A nanobody against a winged helix protein from Bacillales

The surface covered by this binder ran from a charged helix, across a short loop, and along the strands beside it. It belonged to a winged helix DNA-binding domain-containing protein from Bacillales, and the binder was a nanobody. All structures and outcomes here came from computational prediction, and real binding may differ.

The target sequence, possibly a single domain of the protein: MSDNLLDAIDDTIHAKARLGIMSLLMVHGECDFSFLRGELGLTEGNLGNHIRVLEEAAYIQVNKTFAGRRPKTICSPTQLGLDMFHQYIEGLEKIIQMARSMKKETE

The starting nanobody: EVQLVESGGGLVQPGGSLRLSCTASGMSDDWINMGWYRQAPGNQRELAATIFKNGVTDYADSVKGRFTISRDKNTVYLQMNSLKPEDTAVYYCHLKQRIDEDDSVDYWGQGTQVTVSS

Modelled complex:
Amino acid sequence: MSDNLLDAIDDTIHAKARLGIMSLLMVHGECDFSFLRGELGLTEGNLGNHIRVLEEAAYIQVNKTFAGRRPKTICSPTQLGLDMFHQYIEGLEKIIQMARSMKKETE
Amino acid sequence: EVQLVESGGGLVQPGGSLRLSCTASGMSDDWINMGWYRQAPGNQRELAATIFKNGVTDYADSVKGRFTISRDKNTVYLQMNSLKPEDTAVYYCHLKQRIDEDDSVDYWGQGTQVTVSS
Repeated sequence: MSDNLLDAIDDTIHAKARLGIMSLLMVHGECDFSFLRGELGLTEGNLGNHIRVLEEAAYIQVNKTFAGRRPKTICSPTQLGLDMFHQYIEGLEKIIQMARSMKKETE
Repeated sequence: EVQLVESGGGLVQPGGSLRLSCTASGMSDDWINMGWYRQAPGNQRELAATIFKNGVTDYADSVKGRFTISRDKNTVYLQMNSLKPEDTAVYYCHLKQRIDEDDSVDYWGQGTQVTVSS
């Protein structure tokens, strides 16, 4: 693991919308498009763009299917996506610990 | 026009191996991932293995350690080792390709049967 603090902060995940998408996928395993849009309060276009970024990075799988005659888009994390999300969380934990250590020193 | 031509399926005993191949004709430089899905009778089609343009691979939990996906240009291979009766299914080659900034399309092969039986 690199000594550079920012190396653990993955730009692909760090965007607010993409962090939300990855977080929901970690909790639920897979989510359809309508669920993600509703939970995150995004427009269809905005959510679609962020899903594309994650898919091109190979962090998620996107499957288009049908529930009857209705199209349904289902997202799930890849193993890389899972690993990179965990690394991202570890990076945030280091930042939090640094902030807490500085607070203790000033007492 | 995109066409996917599969080969390599067949009948094999438990513990055996098979190697599937799939060649895509008409594939554009703007593809996303390529790989294999499988469908057993009465089940939904599920991912077995895929490889992304950047070389990242992903596998279903049920096949990890036994299946290996690889790619050489427009051909993907699935090496299937230590086969189990539960691996019996029709295996479909899959290609996802971007057709414009906002849309992509999934292409499917005709399927090749893999049967693991004593």

Residues are numbered sequentially along each chain, without an antibody numbering scheme. At the start, the nanobody's CDR1 and CDR3 loops met the target helix around Glu55 and Glu56, CDR2 lay over target Ala58, Thr78 and Leu80, and CDR3 also reached the strand bearing target Lys64. Every substitution was made in the nanobody, on the best design so far.

Predicted affinity after N54S stood below that of the starting design. Asn54 in CDR2 had only grazed target Glu56, Ala57 and Ala58, yet the serine mutant could not be placed reliably on the target. Such light contacts do not explain the loss, though asparagine may have supported the shape of the loop.

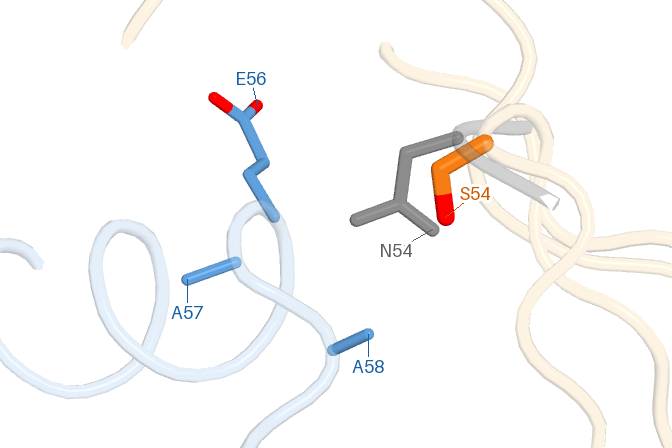
N54S beside target Glu56, Ala57 and Ala58, with the old side chain in gray, the new one in orange and target residues in blue. Throughout, dashed lines are the polar contacts of just the one model drawn; only those that persist from model to model count as bonds in the text.

Binding affinity following T57L was computed to be higher. Neither threonine nor leucine at this CDR2 position kept up any contact with the target, and elsewhere binder Arg98 stopped packing against target Glu56. The contacts offer no reason for the gain. T57L was carried forward.

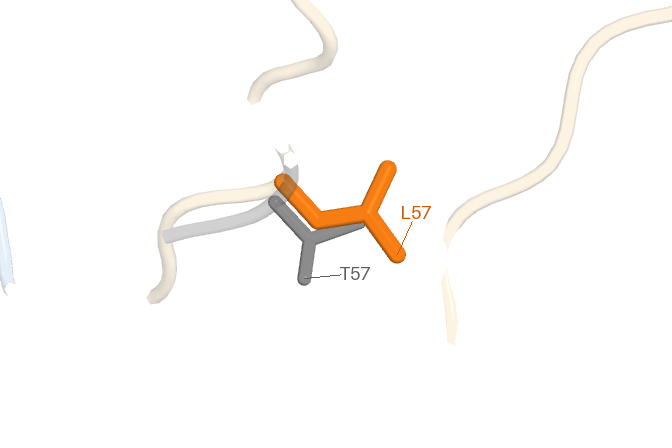
T57L, with no target residue near enough to be drawn.

The binder bearing T50N+V56M was predicted to stick far worse than the best design so far. In CDR2, Thr50 had brushed target Gln61, while Val56 had rested against target Ala58 and Leu80. The mutant had no dependable binding position. A long methionine may fit poorly where a compact valine sat, but the two substitutions were not separated.

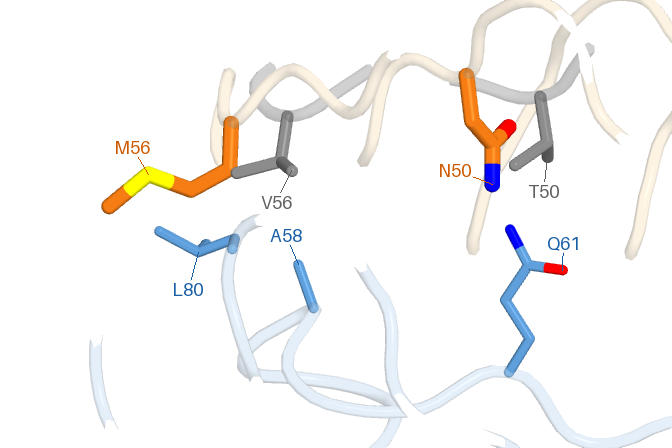
T50N+V56M with target Ala58, Gln61 and Leu80.

Modelled affinity after D58N stood above that of the best design so far. Like the aspartate, the new CDR2 asparagine hydrogen-bonded to target Gln61 and lay against Thr78, although the bond to the backbone of target Gln79 disappeared. Binder Tyr37 and Thr50 gained hydrogen bonds to Gln61, while binder Phe52 lost its contact there and binder Glu101 lost a backbone bond to target Arg52. A neutral amide of the same size may have suited the polar network around Gln61 better than a charge. D58N was kept alongside T57L.

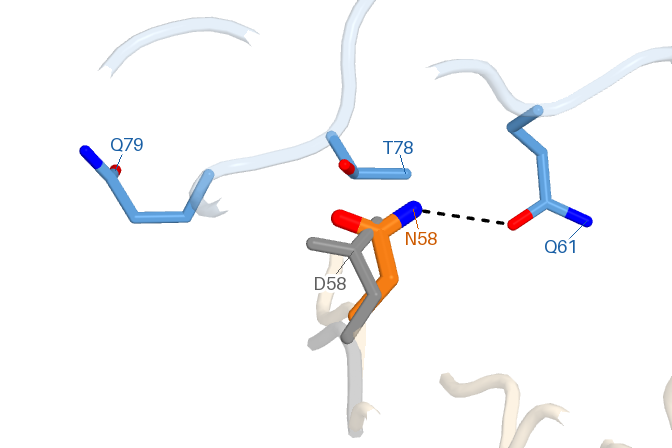
D58N with target Gln61, Thr78 and Gln79.

Predicted affinity following F52L turned out much lower. The ring of Phe52 in CDR2 had spanned target Glu55, Ala58 and Thr78, and with leucine no convincing complex emerged. Leucine is also hydrophobic, but probably lacked the broad, flat face needed to cover this patch.

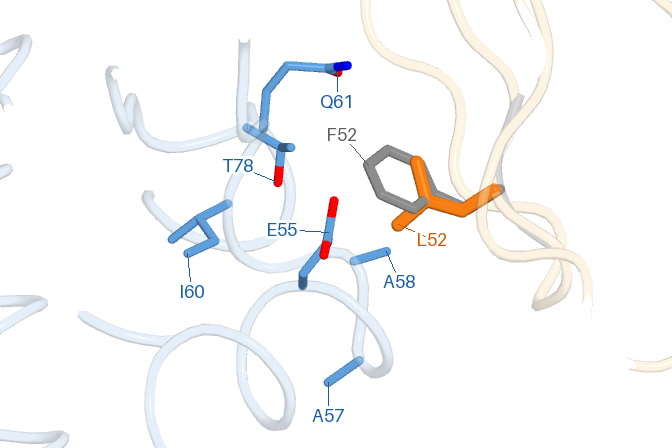
F52L laid onto the earlier design's pose, with target Glu55, Ala58, Gln61 and Thr78 among the residues drawn.

The T50L mutant was expected to hold the target less well than the best design so far. Thr50 had both packed against target Gln61 and hydrogen-bonded to it, whereas leucine, which has no hydroxyl, merely skimmed it. Binder Tyr37 lost its bond to Gln61 too. New links from binder Asn58 to the target Gln79 backbone and from binder Asp102 to target Arg52 apparently did not compensate.

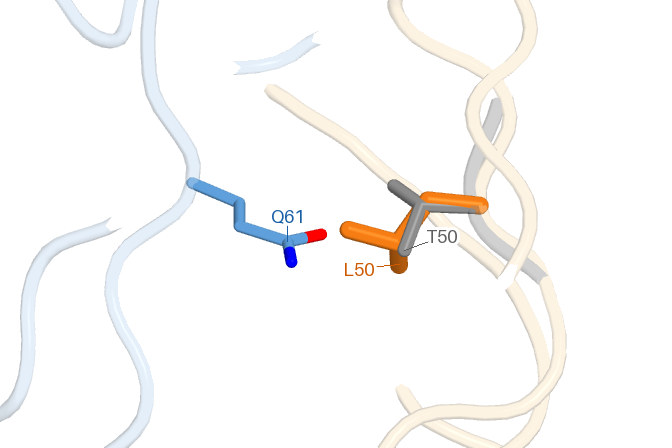
T50L next to target Gln61.

Computed affinity after D106Y fell below that of the best design so far. Asp106 in CDR3 had formed a salt bridge with target Lys64. Tyrosine instead leaned on that lysine and hydrogen-bonded to the backbone of target Val62. Binder Lys96 lost its own bond to that backbone and Tyr37 lost its bond to target Gln61, although Phe52 regained contact with Gln61. The bulky ring may have unsettled its neighbors.

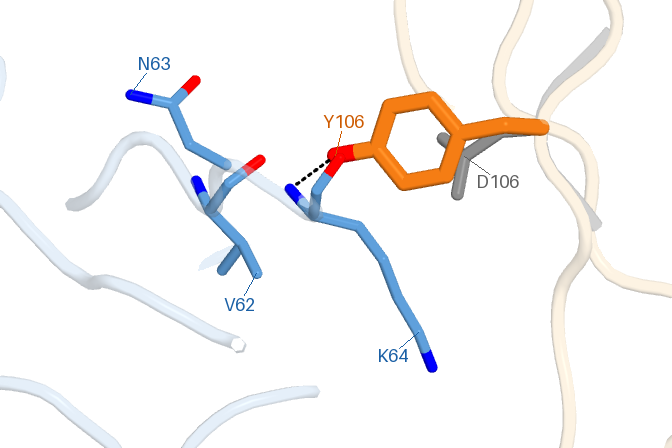
D106Y with target Val62, Asn63 and Lys64.

Binding following F52Y was predicted to be weaker. Tyrosine kept the ring contacts with target Ala58 and Thr78 and added hydrogen bonds to target Gln61 and the Ile60 backbone, while binder Glu101 regained its backbone bond to target Arg52. However, the ring no longer lay against target Glu55. Accommodating the hydroxyl may have cost more in fit than the new bonds returned.

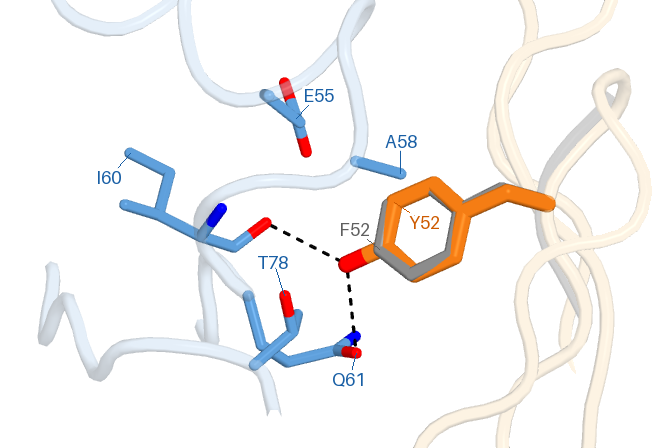
F52Y with target Glu55, Ala58, Ile60, Gln61 and Thr78.

The binder bearing F52L+N58F was modelled as sticking far worse than the best design so far. It gave up both the Phe52 ring and the Asn58 amide that bonded to target Gln61, and its position on the target became uncertain. F52L alone had already caused a large predicted loss, so this showed only that phenylalanine at position 58 did not rescue it.

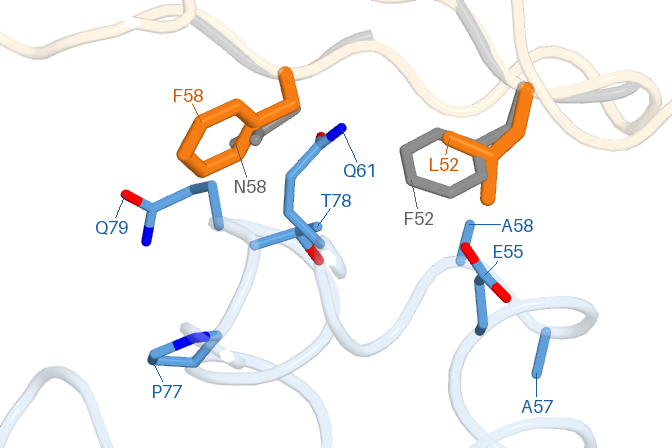
F52L+N58F laid onto the earlier design's pose, near target Glu55, Ala58, Gln61 and Thr78.

Expected affinity after I32H stood far below that of the best design so far. Ile32 in CDR1 had nestled against target Glu55, while histidine lay against Glu56 instead. Glutamate has a short hydrocarbon stretch beneath its charge, which may suit a branched aliphatic partner better than a polar ring.

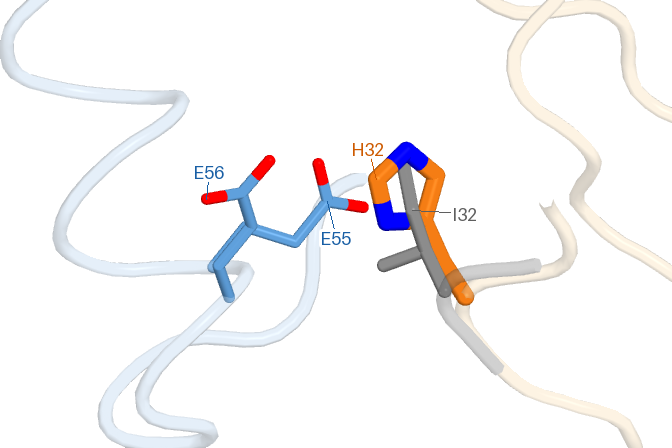
I32H beside target Glu55 and Glu56.

Affinity following T50V came out lower in the prediction. Valine is nearly the shape of threonine, with a methyl in place of the hydroxyl, yet it lost the hydrogen bond to target Gln61 and made only faint contact there. Binder Asn58 again picked up a bond to the target Gln79 backbone. Together with T50L, this pointed to the hydroxyl as the useful feature of Thr50.

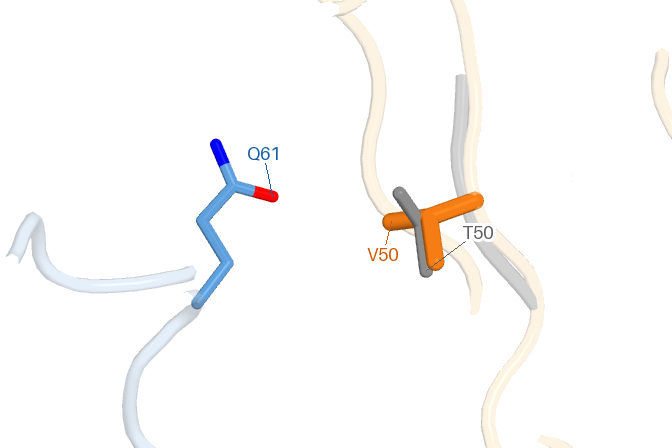
T50V next to target Gln61.

The F52I+V56M mutant was predicted to grip the target far less well than the best design so far. Phe52 and Val56 had together covered target Ala58, reaching Thr78 and Leu80 respectively, and no trustworthy arrangement was found without them. This agreed with a need for the ring, although V56M, never tested alone, could also have contributed.

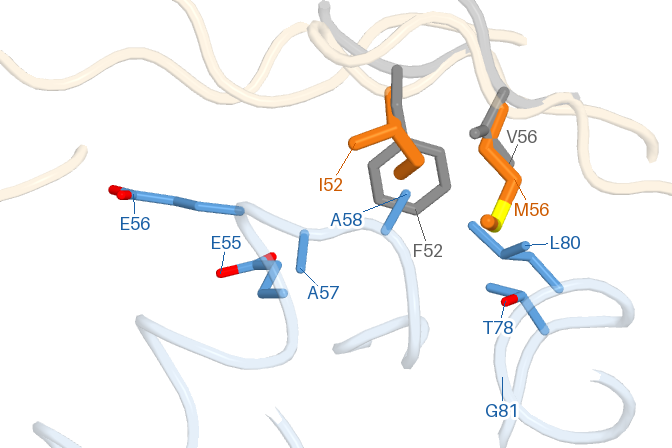
F52I+V56M laid onto the earlier design's pose, near target Glu55, Ala58, Thr78 and Leu80.

Predicted affinity after I32V stood about level with that of the best design so far. Valine, one carbon shorter, preserved the contact with target Glu55. In contrast to histidine, a smaller branched aliphatic residue seemed sufficient here. With no clear gain, Ile32 stayed.

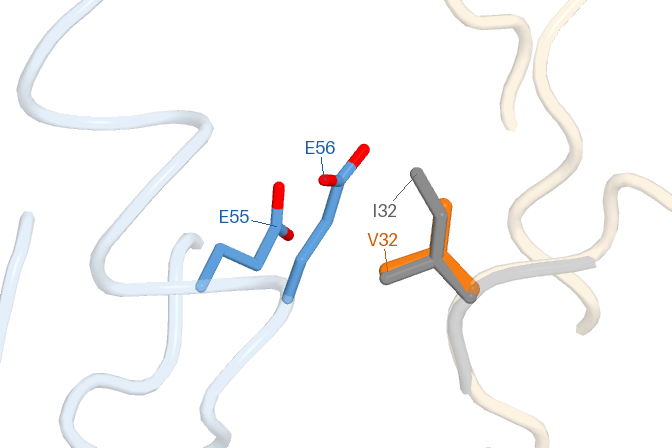
I32V beside target Glu55 and Glu56.

Computed affinity following K96M+R98N turned out far lower. In CDR3, Lys96 had made a salt bridge with target Glu55 and a hydrogen bond to the Val62 backbone. Arg98 had paired with target Glu56, despite lying near the like charge of target Arg52. The mutant could not be positioned with any certainty. Removing both positive charges probably left the acidic helix face poorly matched, but neither substitution could be blamed individually.

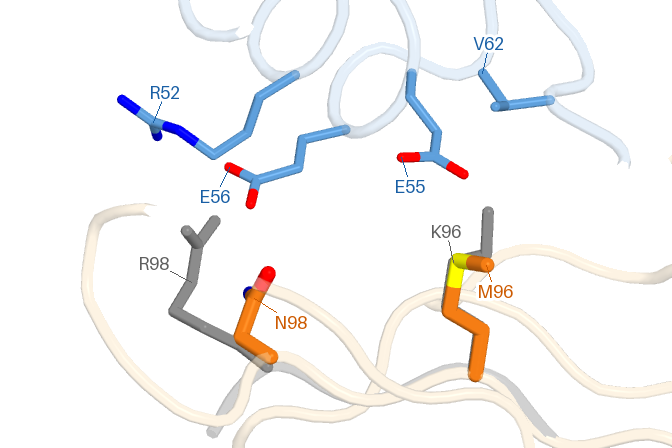
K96M+R98N laid onto the earlier design's pose, with target Arg52, Glu55, Glu56 and Val62.

The binder bearing N58K was expected to stick far worse than the best design so far. Asn58 had fitted against target Thr78 while bonding to Gln61, and lysine left the complex poorly defined. A long, positive side chain seemed ill suited to a place that had accepted aspartate and favored asparagine.

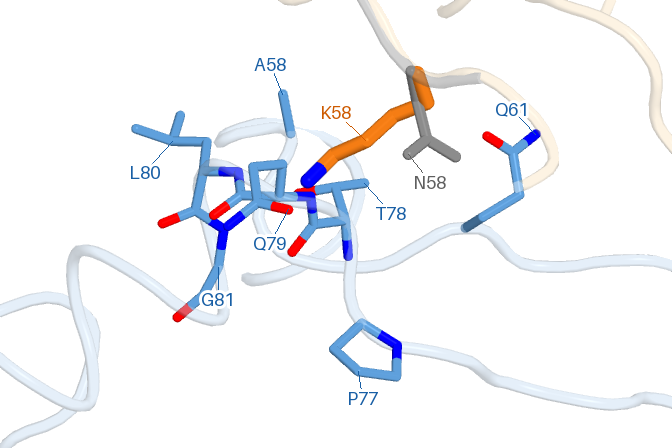
N58K laid onto the earlier design's pose, near target Gln61, Thr78 and Gln79.

Modelled affinity after S104G+D106S roughly matched that of the best design so far. In CDR3, Ser104 had lightly touched target Lys64 and Asp106 had formed a salt bridge with it, while neither replacement maintained contact with the target. The bridge therefore looked dispensable, which suggested that D106Y had suffered more from the added ring than from the lost charge. The pair was not kept.

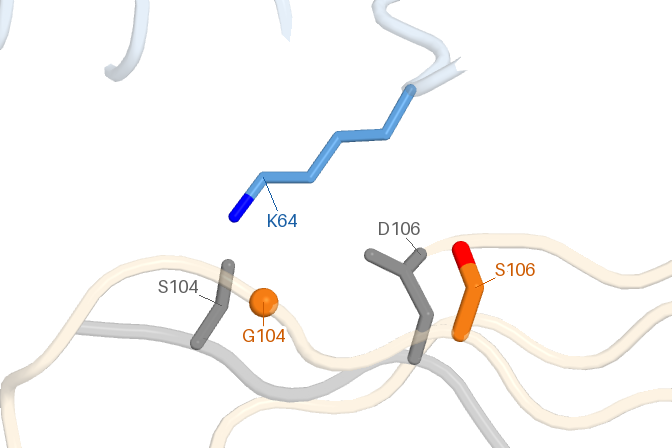
S104G+D106S with target Lys64.

Predicted affinity following K96H+E101D turned out higher. Histidine replaced the Lys96 salt bridge to target Glu55 with a hydrogen bond and gave up the bond to the Val62 backbone. Asp101, also in CDR3, only grazed target Arg52, as glutamate had. Binder Asn33 gained a hydrogen bond to Glu55, Ile32 reached Arg52, and Tyr37 moved its bond from Gln61 to the Val62 backbone. The shorter histidine may have let CDR1 settle closer to the helix, but the gain belonged to the pair, and both were kept.

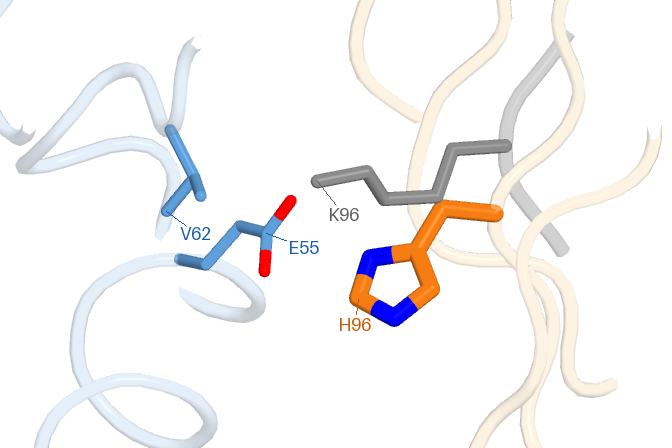
The K96H substitution of K96H+E101D, with target Glu55 and Val62.

The best design overall thus carried T57L+D58N+K96H+E101D. It was predicted to bind far better than the starting nanobody, with a confidently modelled interface.

Its sequence: EVQLVESGGGLVQPGGSLRLSCTASGMSDDWINMGWYRQAPGNQRELAATIFKNGVLNYADSVKGRFTISRDKNTVYLQMNSLKPEDTAVYYCHLHQRIDDDDSVDYWGQGTQVTVSS

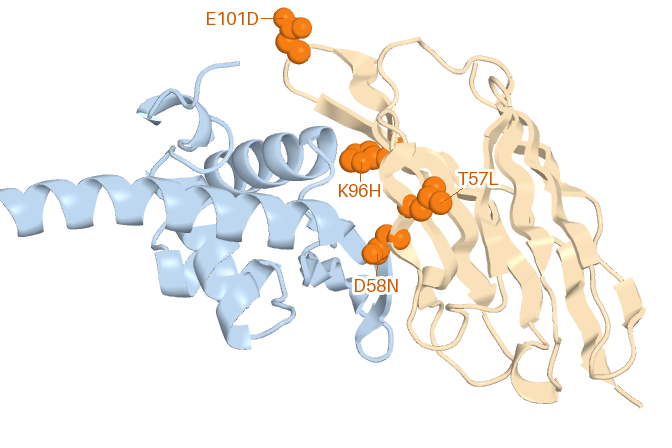
The final complex, with the target in pale blue, the binder in pale orange and the side chains that differ from the start as orange spheres.

For this target, the predictions favored a binder with phenylalanine at position 52, covering target Glu55, Ala58, Gln61 and Thr78. Target Gln61 was best served by small, neutral hydrogen-bonding partners, Thr50 and Asn58. The acidic helix suited isoleucine or valine at position 32, and a polar partner for Glu55 at position 96, finally histidine in company with Asp101. Binder Arg98 against Glu56 and Val56 against Ala58 and Leu80 completed the site, although neither was tested alone. Asn54 and Leu57 were preferred for reasons the contacts did not reveal, while the salt bridge to target Lys64 appeared optional. The predictions argued against aliphatic residues or tyrosine at 52, hydrophobic residues at 50, lysine at 58, histidine at 32, tyrosine at 106, and removing the basic residues at 96 and 98 together.